# A nanobody against a DUF2384 domain-containing protein

This site asks a binder to cover greasy side chains on neighboring helices while accommodating the lysines, arginines and polar groups among them. Burying hydrocarbon tends to pay, but stripping water from a charge or an amide has a cost unless a partner replaces it. The target is a DUF2384 domain-containing protein from Alphaproteobacteria, and the binder is a 122-residue nanobody (VHH). All structures here, and all judgments of whether binding rises, falls or holds, are computed rather than measured.

Target sequence: MKEVAHAALAEPQTPSADKGAVALRAFFNIAKAWNLDEKEQMSLLGLTSRSTLQSWKAGKVSRIDRDKLERISYILGIYKALHILLPVRQIADDWIRQPNTAPIFGGRSALDRMTAGNVGDLQIVRQYLDAERG

Starting binder: QVQLVESGGGLVQPGGSLRLSCAASGFTLPDAFLTWVRQAPGKGPEWIADILYFTPVERDDSTKGRFTISRDNAKNTLYLQMTSLKPEDTALYYCTAEDLRLLVRGGRPDYRGPGTQVTVSS

The predicted pose of the binder on its target:
Amino acid sequence: MKEVAHAALAEPQTPSADKGAVALRAFFNIAKAWNLDEKEQMSLLGLTSRSTLQSWKAGKVSRIDRDKLERISYILGIYKALHILLPVRQIADDWIRQPNTAPIFGGRSALDRMTAGNVGDLQIVRQYLDAERG
Amino acid sequence: QVQLVESGGGLVQPGGSLRLSCAASGFTLPDAFLTWVRQAPGKGPEWIADILYFTPVERDDSTKGRFTISRDNAKNTLYLQMTSLKPEDTALYYCTAEDLRLLVRGGRPDYRGPGTQVTVSS
């Protein structure tokens, strides 16, 4: 905490120096934009501990394993793709919950697919959106 | 090389307003996760606001709608509009930028400016 880097003398151990902590802040930003409840957030993160989720929301993050970072990376990509494809913010933020007839969604929402618990489901949604961008 | 330079700080009376700027050079900001952070003397850094992509997300806790983050990609600049300032807002304010493509790999380009001092006092 007190060991300050030369250029950041007032800041010894910041969340911005830890990519994991920064990635989590970005995830919680998206969770708010998508109006996700706690269970949805845990499912997207592959997290089974509610106490860990609460600690992370409070900024008490020491380390984030590779699985969590990979999941967040897909979620960031999905969010970015939606805002490129759908320039109206509310439409882009609402899309994740809309029923979708594309074969990979089968009339259910993309969020339903994404909360199935596997990182592969996140990848499939990301790939669908990448194909929609051209 | 990449630089972030903050400006717009200063001495202001309680209830006043300031607009902080964070000018980026050496890269463009469109895909960066952009954050304002403040640090008061003797305290740890406090995250204030962020903006992901083109859509700002305003905090609804300590700021209560007093601080608004925005960006101007044509000017490659991030802003923080502060209103109804209180003595408790006195701090060094700085911006950070993270490249979303590098978040997972930990490439660690920690783009951080030197900060601009905001002092709220009568």
């Amino acid at each position: 905490m007190k060991e300050v880097a030369h250029a950041a003398l007032a800041e010894p151990q910041t969340p911005s120096a830890d990519k994991g902590a920064v990635a989590l802040r970005a995830f919680f930003n998206i969770a708010k934009a998508w109006n996700l409840d706690e269970k949805e957030q845990m499912s997207l993160l592959g997290l089974t501990s509610r106490s860990t989720l609460q600690s992370w929301k409070a900024g008490k993050v020491s380390r984030i394993d590779r699985d969590k970072l990979e999941r967040i990376s897909y979620i960031l990509g999905i969010y970015k793709a939606l805002h490129i494809l759908l320039p109206v913010r509310q439409i882009a933020d609402d899309w994740i919950r809309q029923p979708n007839t594309a074969p990979i969604f089968g009339g259910r929402s993309a969020l339903d697919r994404m909360t199935a618990g596997n990182v592969g489901d996140l990848q499939i949604v990301r790939q669908y959106l990448d194909a929609e961008r051209g | 090389q990449v630089q972030l330079v903050e400006s717009g700080g200063g001495l202001v009376q309680p209830g006043g307003s300031l607009r902080l700027s964070c000018a980026a050079s050496g890269f463009t900001l469109p895909d960066a996760f952009l954050t304002w952070v403040r640090q008061a003397p003797g305290k740890g850094p406090e995250w204030i606001a962020d903006i992901l992509y083109f859509t700002p997300v305003e905090r609804d806790d300590s700021t209560k709608g007093r601080f608004t983050i925005s960006r101007d990609n044509a000017k490659n600049t991030l802003y923080l509009q502060m209103t109804s300032l209180k003595p408790e807002d006195t701090a060094l304010y700085y911006c950070t930028a993270e490249d979303l493509r590098l978040l997972v790999r930990g490439g660690r380009p920690d783009y951080r400016g030197p900060g601009t001092q905001v002092t709220v006092s009568s």

Numbering is sequential along each chain and follows no antibody scheme. Every swap is in the binder, and each mutant is made from and compared with the reference, the best design up to that point.

At the start, the binder's CDR1 sets F33 against target V22, R25 and A26. L52 in CDR2 meets target I30, L76 and Y79. In CDR3, L100 rests on target L76, L103 on target K19, V22 and A23, and V104 on target L69 and S73.

## CDR1 and the helix around target A26

For F33R with T55P, predicted binding to the target is far lower. In the reference, F33 lies across target V22, R25 and A26, while T55 in CDR2 only grazes target Y79 and R89. The mutant cannot be placed reliably on the target, so its contacts are unknown, and this pair alone does not show which swap is responsible.

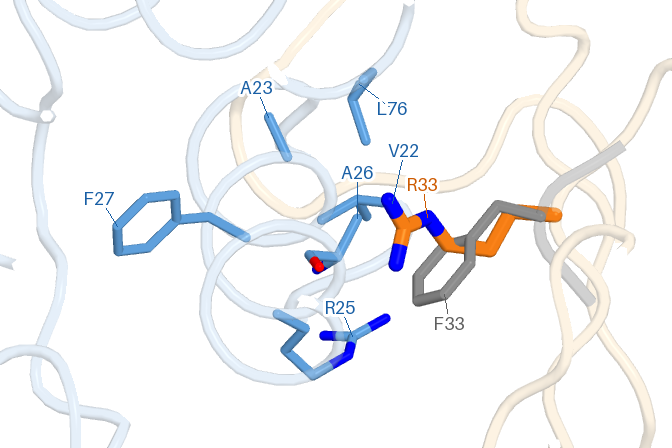
F33R, overlaid on the reference pose, with the old side chain in gray, the new one in orange and target residues, including V22, R25 and A26, in blue. Only one of the repeated predictions is pictured each time, with dashes for its possible hydrogen bonds; the description keeps to bonds found in a majority of the models.

When it comes to F33R alone, modelled binding gets far worse, again without a trustworthy pose. Arginine is therefore enough to do the damage without the proline. A likely reason is that a flat, nonpolar ring gives way to a flexible, positively charged chain, poorly matched to target V22 and A26 and repelled by target R25. The starting design remains the reference.

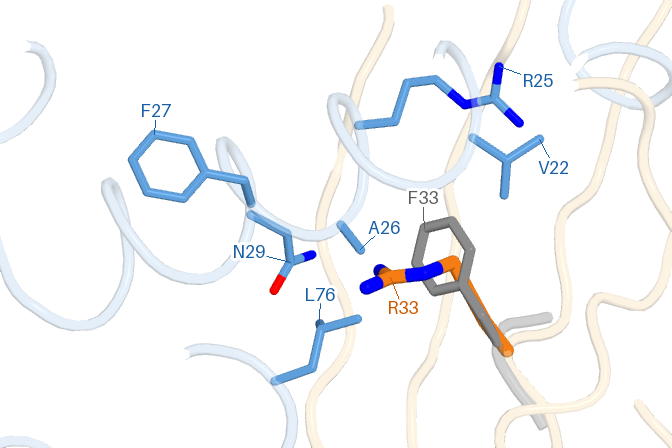
F33R alone, overlaid on the reference pose near target V22, R25, A26 and N29.

## The rim and target K32, K80 and R89

Given P56S and D110E, the binder is expected to bind the target better. In CDR2, P56 only brushes target R89, whereas S56 makes a backbone hydrogen bond to target K32. In CDR3, position 110 stays peripheral, trading faint contact with target S16 and A17 for faint contact with target E11, P12, Q13 and K19. Binder T55 also settles against target K32 and binder R59 bonds to the backbone of target A58, while binder Y53 leaves target K80. CDR2 may be better seated, but neither swap can be credited alone. Both enter the reference.

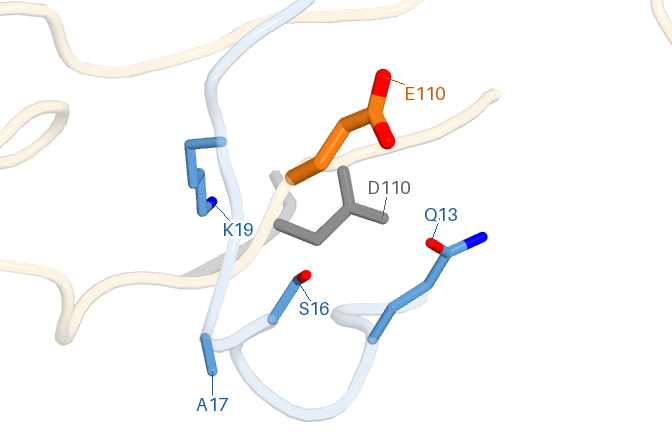
D110E beside target Q13, S16, A17 and K19.

The affinity prediction for R101Q shows no real departure from the reference. R101 in CDR3 hardly reaches target K80. Glutamine rests against that lysine, but binder E98 loses its salt bridge to target K19. Simply removing a positive charge here seems to bring no net benefit, and the swap is not kept.

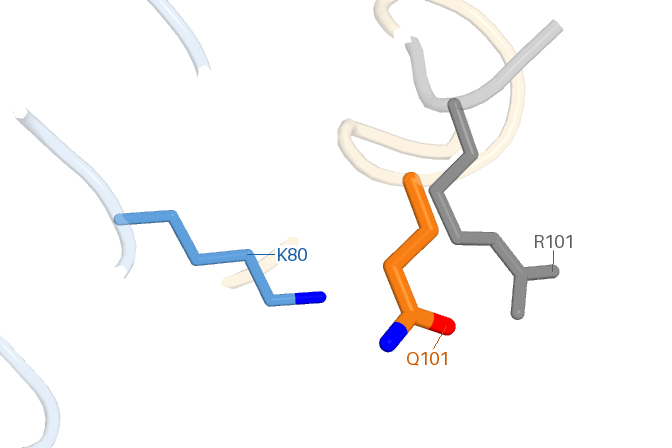
R101Q next to target K80.

Following R101D, the complex shows improved predicted binding. Where arginine makes only glancing contact, aspartate lies against target K80 and forms a salt bridge with it. Binder L100 also gains contact with that lysine, while binder P109 loses target P12. Since neutral glutamine touches the same lysine without helping, the gain probably comes from the opposite charge. D101 is carried forward.

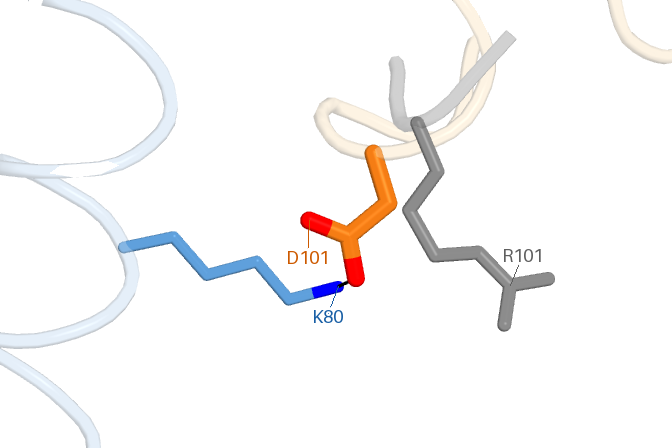
R101D next to target K80.

For F54D, predicted binding is about steady. The CDR2 phenylalanine leans on target R89, and aspartate replaces that contact with a salt bridge. Binder Y53 now touches the same arginine, while binder T55 loses its packing against target N29. An ion pair must pay for the water it displaces, so this one may be worth no more than the ring contact. The reference keeps F54.

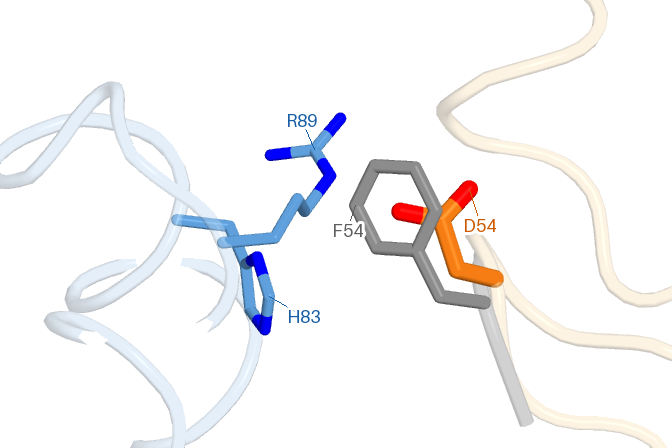
F54D with target H83 and R89.

## Around target R25, N29 and K32

When it comes to F33S with D50S, computed binding gets far worse. The reference has F33 on target V22, R25 and A26, and D50 in CDR2 hydrogen-bonded to target N29. No dependable pose emerges for the mutant. Serine is plausibly too small to fill either role, but the two effects cannot be separated, and neither swap is kept.

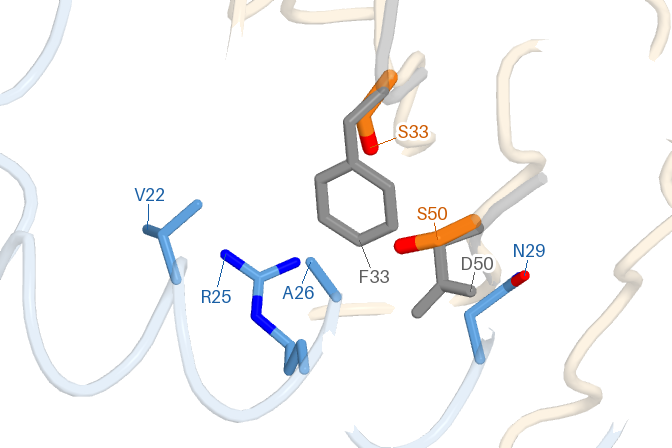
F33S and D50S, overlaid on the reference pose by target V22, R25, A26 and N29.

Given F33M and T55S, the binder is predicted to bind worse. Methionine still meets target V22 and A26 but misses R25. In the reference, T55 makes a backbone hydrogen bond to target N29 and nestles against N29, K32 and A33, whereas serine merely skims target Y79 and R89. The binder shifts, moving its F54 from target R89 to Y79 and pairing its E58 with target K32. Losing the ring, losing threonine's methyl group or both may loosen the fit along this helix. The reference stands.

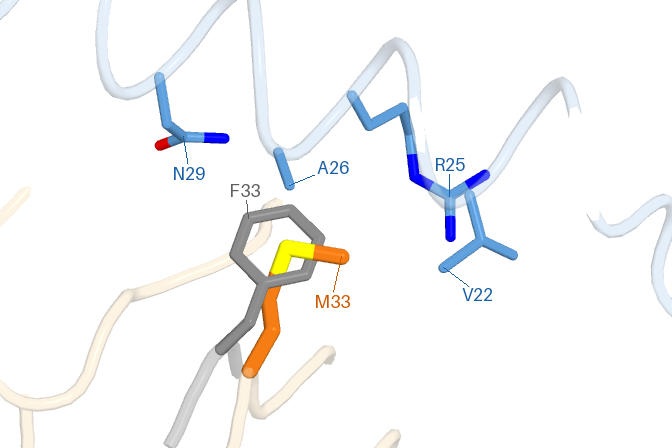
F33M among target V22, R25, A26 and N29.

The affinity prediction for D50E is a steep decline from the reference. Glutamate preserves the hydrogen bond to target N29 and adds packing and a salt bridge with target R25, so the contacts do not explain the result. The extra methylene may be hard to accommodate, but that is conjecture. D50 stays.

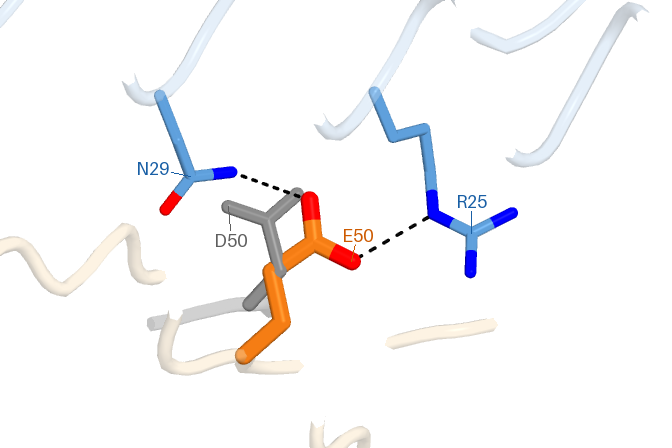
D50E with target R25 and N29.

Following S56P and R108P, modelled binding is essentially unchanged. Proline at 56 makes the same backbone hydrogen bond to target K32 as serine. In CDR3, R108 scarcely touches target K19, and P108 has no lasting target contact. The bond at 56 thus does not need a serine side chain, and both positions appear tolerant, although offsetting effects are possible. The reference retains S56 and R108.

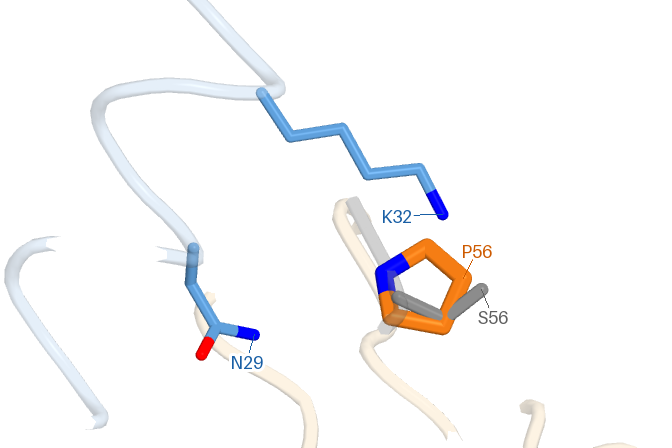
S56P near target N29 and K32.

## From target Y79 and L76 across to N29

For Y53N with G106D, predicted binding is higher. The CDR2 tyrosine lies against target Y79 and H83, whereas the smaller asparagine hydrogen-bonds to Y79. In CDR3, G106 grazes target K19, and D106 finds no stable partner on the target.

The pose shifts, so that binder F33 also reaches target N29 and binder R59 lies along target R25 and bonds to its backbone. Binder L52 gives up target N29, and binder L100 gives up target K80. A compact polar residue at 53 may permit this seating, and an added negative charge may suit the basic site, but neither swap is tested alone. Both are carried forward.

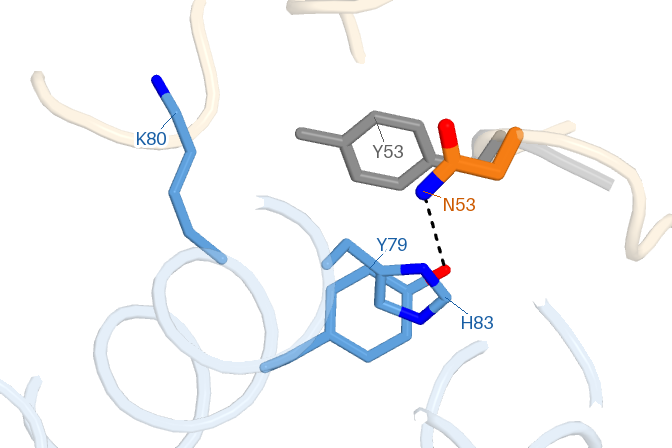
Y53N beside target Y79, K80 and H83.

When it comes to D50E with L100V, modelled binding gets far worse. Glutamate exchanges the hydrogen bond to target N29 for packing and a salt bridge with target R25. L100 spans target L76 and Y79, but the shorter valine reaches only L76. The binder moves, and its R59 lets go of target R25. D50E is already damaging alone in an earlier reference, so valine's share of the loss is uncertain. Neither swap is kept.

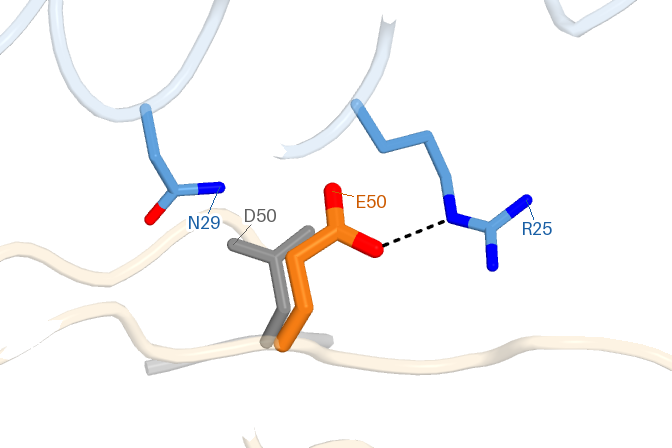
D50E in the double mutant, with target R25 and N29.

Given V57H and L100E, the binder is expected to bind far worse. Histidine at 57 in CDR2 touches target N29, as valine does. E100 keeps target L76, loses Y79, and gains contact with G77, a backbone hydrogen bond to S73 and salt bridges to K80 and R126. In the altered pose, binder N53 loses its hydrogen bond to target Y79 and binder F54 leaves target R89. Placing a carboxylate on a nonpolar patch may cost more than the new bonds return, though the histidine could contribute too. The reference is unchanged.

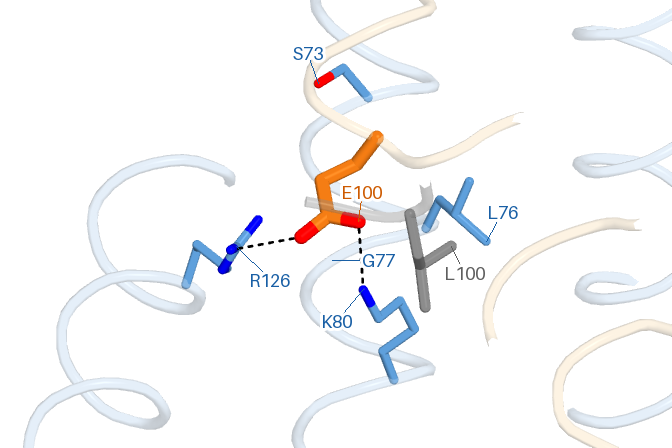
L100E, with the old binder overlaid on the new pose, among target S73, L76, G77, K80 and R126.

The affinity prediction for F33A with N53L is a large drop from the reference. F33 covers target V22, R25, A26 and N29, and alanine holds on to none of them. Leucine at 53 touches target Y79, but its side chain cannot form asparagine's hydrogen bond. As the binder shifts, its T55 and R59 lose their hydrogen bonds to target N29 and R25. The missing ring is a plausible cause, as is the lost polar contact, and both swaps are dropped.

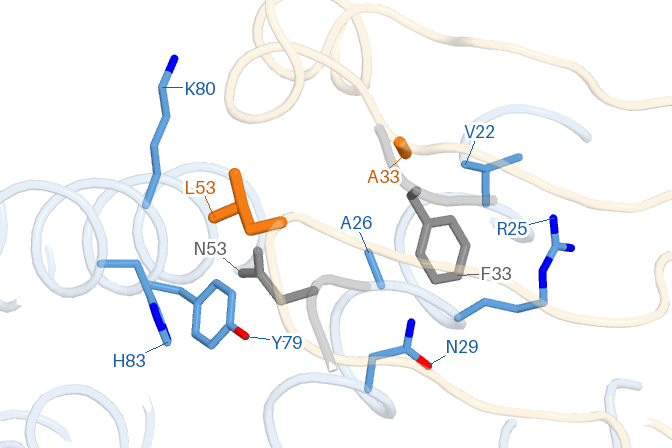
N53L and F33A, with target residues including V22, R25, A26, N29 and Y79.

## From target A33 to the N-terminal loop

Following F33L and T55R, the complex shows severely impaired predicted binding. Leucine retains target R25 and A26 but not V22 or N29. Arginine keeps target A33 and forms a salt bridge with target D93, abandoning threonine's contacts with N29 and K32. The pose changes, separating binder W47 from target R25 and binder L100 from target Y79. Both swaps reduce coverage of the same helix, which may explain the loss, and neither is kept.

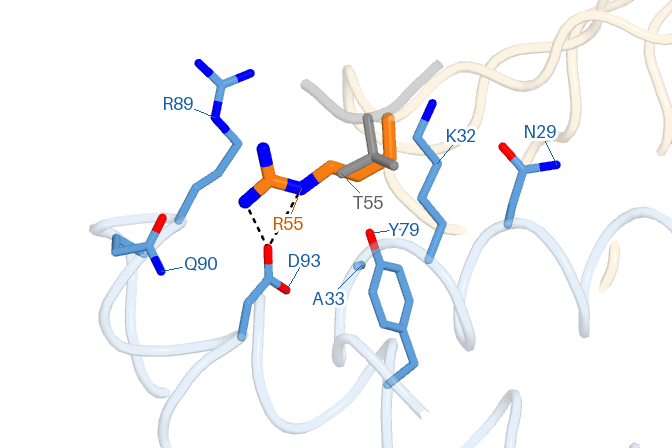
T55R, with target residues including N29, K32, A33 and D93.

For R59Q with E110W, predicted binding is lower. R59 in CDR2 lies against target R25 and bonds to its backbone, whereas glutamine only brushes target A58. E110 makes faint contact with target P12, T14 and V22, while tryptophan rests on target Q13 and P15 and forms a backbone-to-backbone hydrogen bond with Q13. Binder D50 gains a salt bridge to target R25, but binder F33 loses target N29 and binder T55 loses its hydrogen bond to it. The added loop contact apparently fails to offset the losses on the helix, though the swaps are not tested separately. The reference stands.

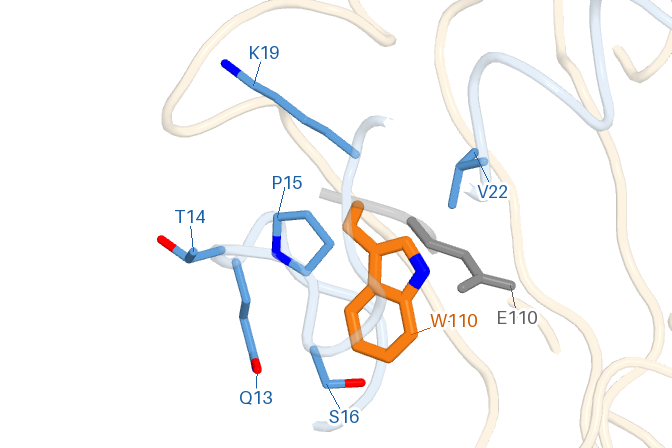
E110W beside target Q13, T14, P15, S16, K19 and V22.

## The whole interface

The best design in the series carries Y53N, P56S, R101D, G106D and D110E. Its predicted binding is far better than that of the start, and its interface is modelled with confidence.

Final binder: QVQLVESGGGLVQPGGSLRLSCAASGFTLPDAFLTWVRQAPGKGPEWIADILNFTSVERDDSTKGRFTISRDNAKNTLYLQMTSLKPEDTALYYCTAEDLDLLVRDGRPEYRGPGTQVTVSS

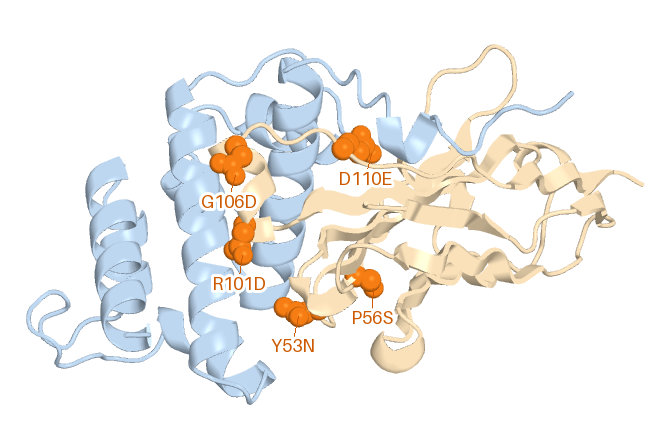
The final complex, with the target in pale blue, the binder in pale orange and the side chains that differ from the start as orange spheres.

The predictions favor a nonpolar center. Binder F33 lays its ring across target V22, R25, A26 and N29, with framework W47 also against R25. Aliphatic side chains at binder 52, 100, 103 and 104 cover a surface that includes target I30, L69, L76 and Y79, although of these only position 100 is varied. Every mutant that replaces F33 or L100 fares worse, but F33R is the only one of those swaps tested alone.

Around that center, the predictions favor well-placed polar groups. The clearest cases are aspartate at 101 for target K80 and aspartate, rather than glutamate, at 50 for target N29. Support for N53 on target Y79, T55 on target N29, K32 and A33, and R59 on target R25 comes only from paired swaps. Binder positions 54, 56 and 108 appear to tolerate the alternatives tried.

The models argue against giving up the ring at 33 or lengthening the acid at 50 and, less certainly, against shortening or charging the leucine at 100. They also warn against valuing a salt bridge for its own sake: the one from binder 101 to target K80 appears to help, but several mutants gain one and are still predicted to bind far worse.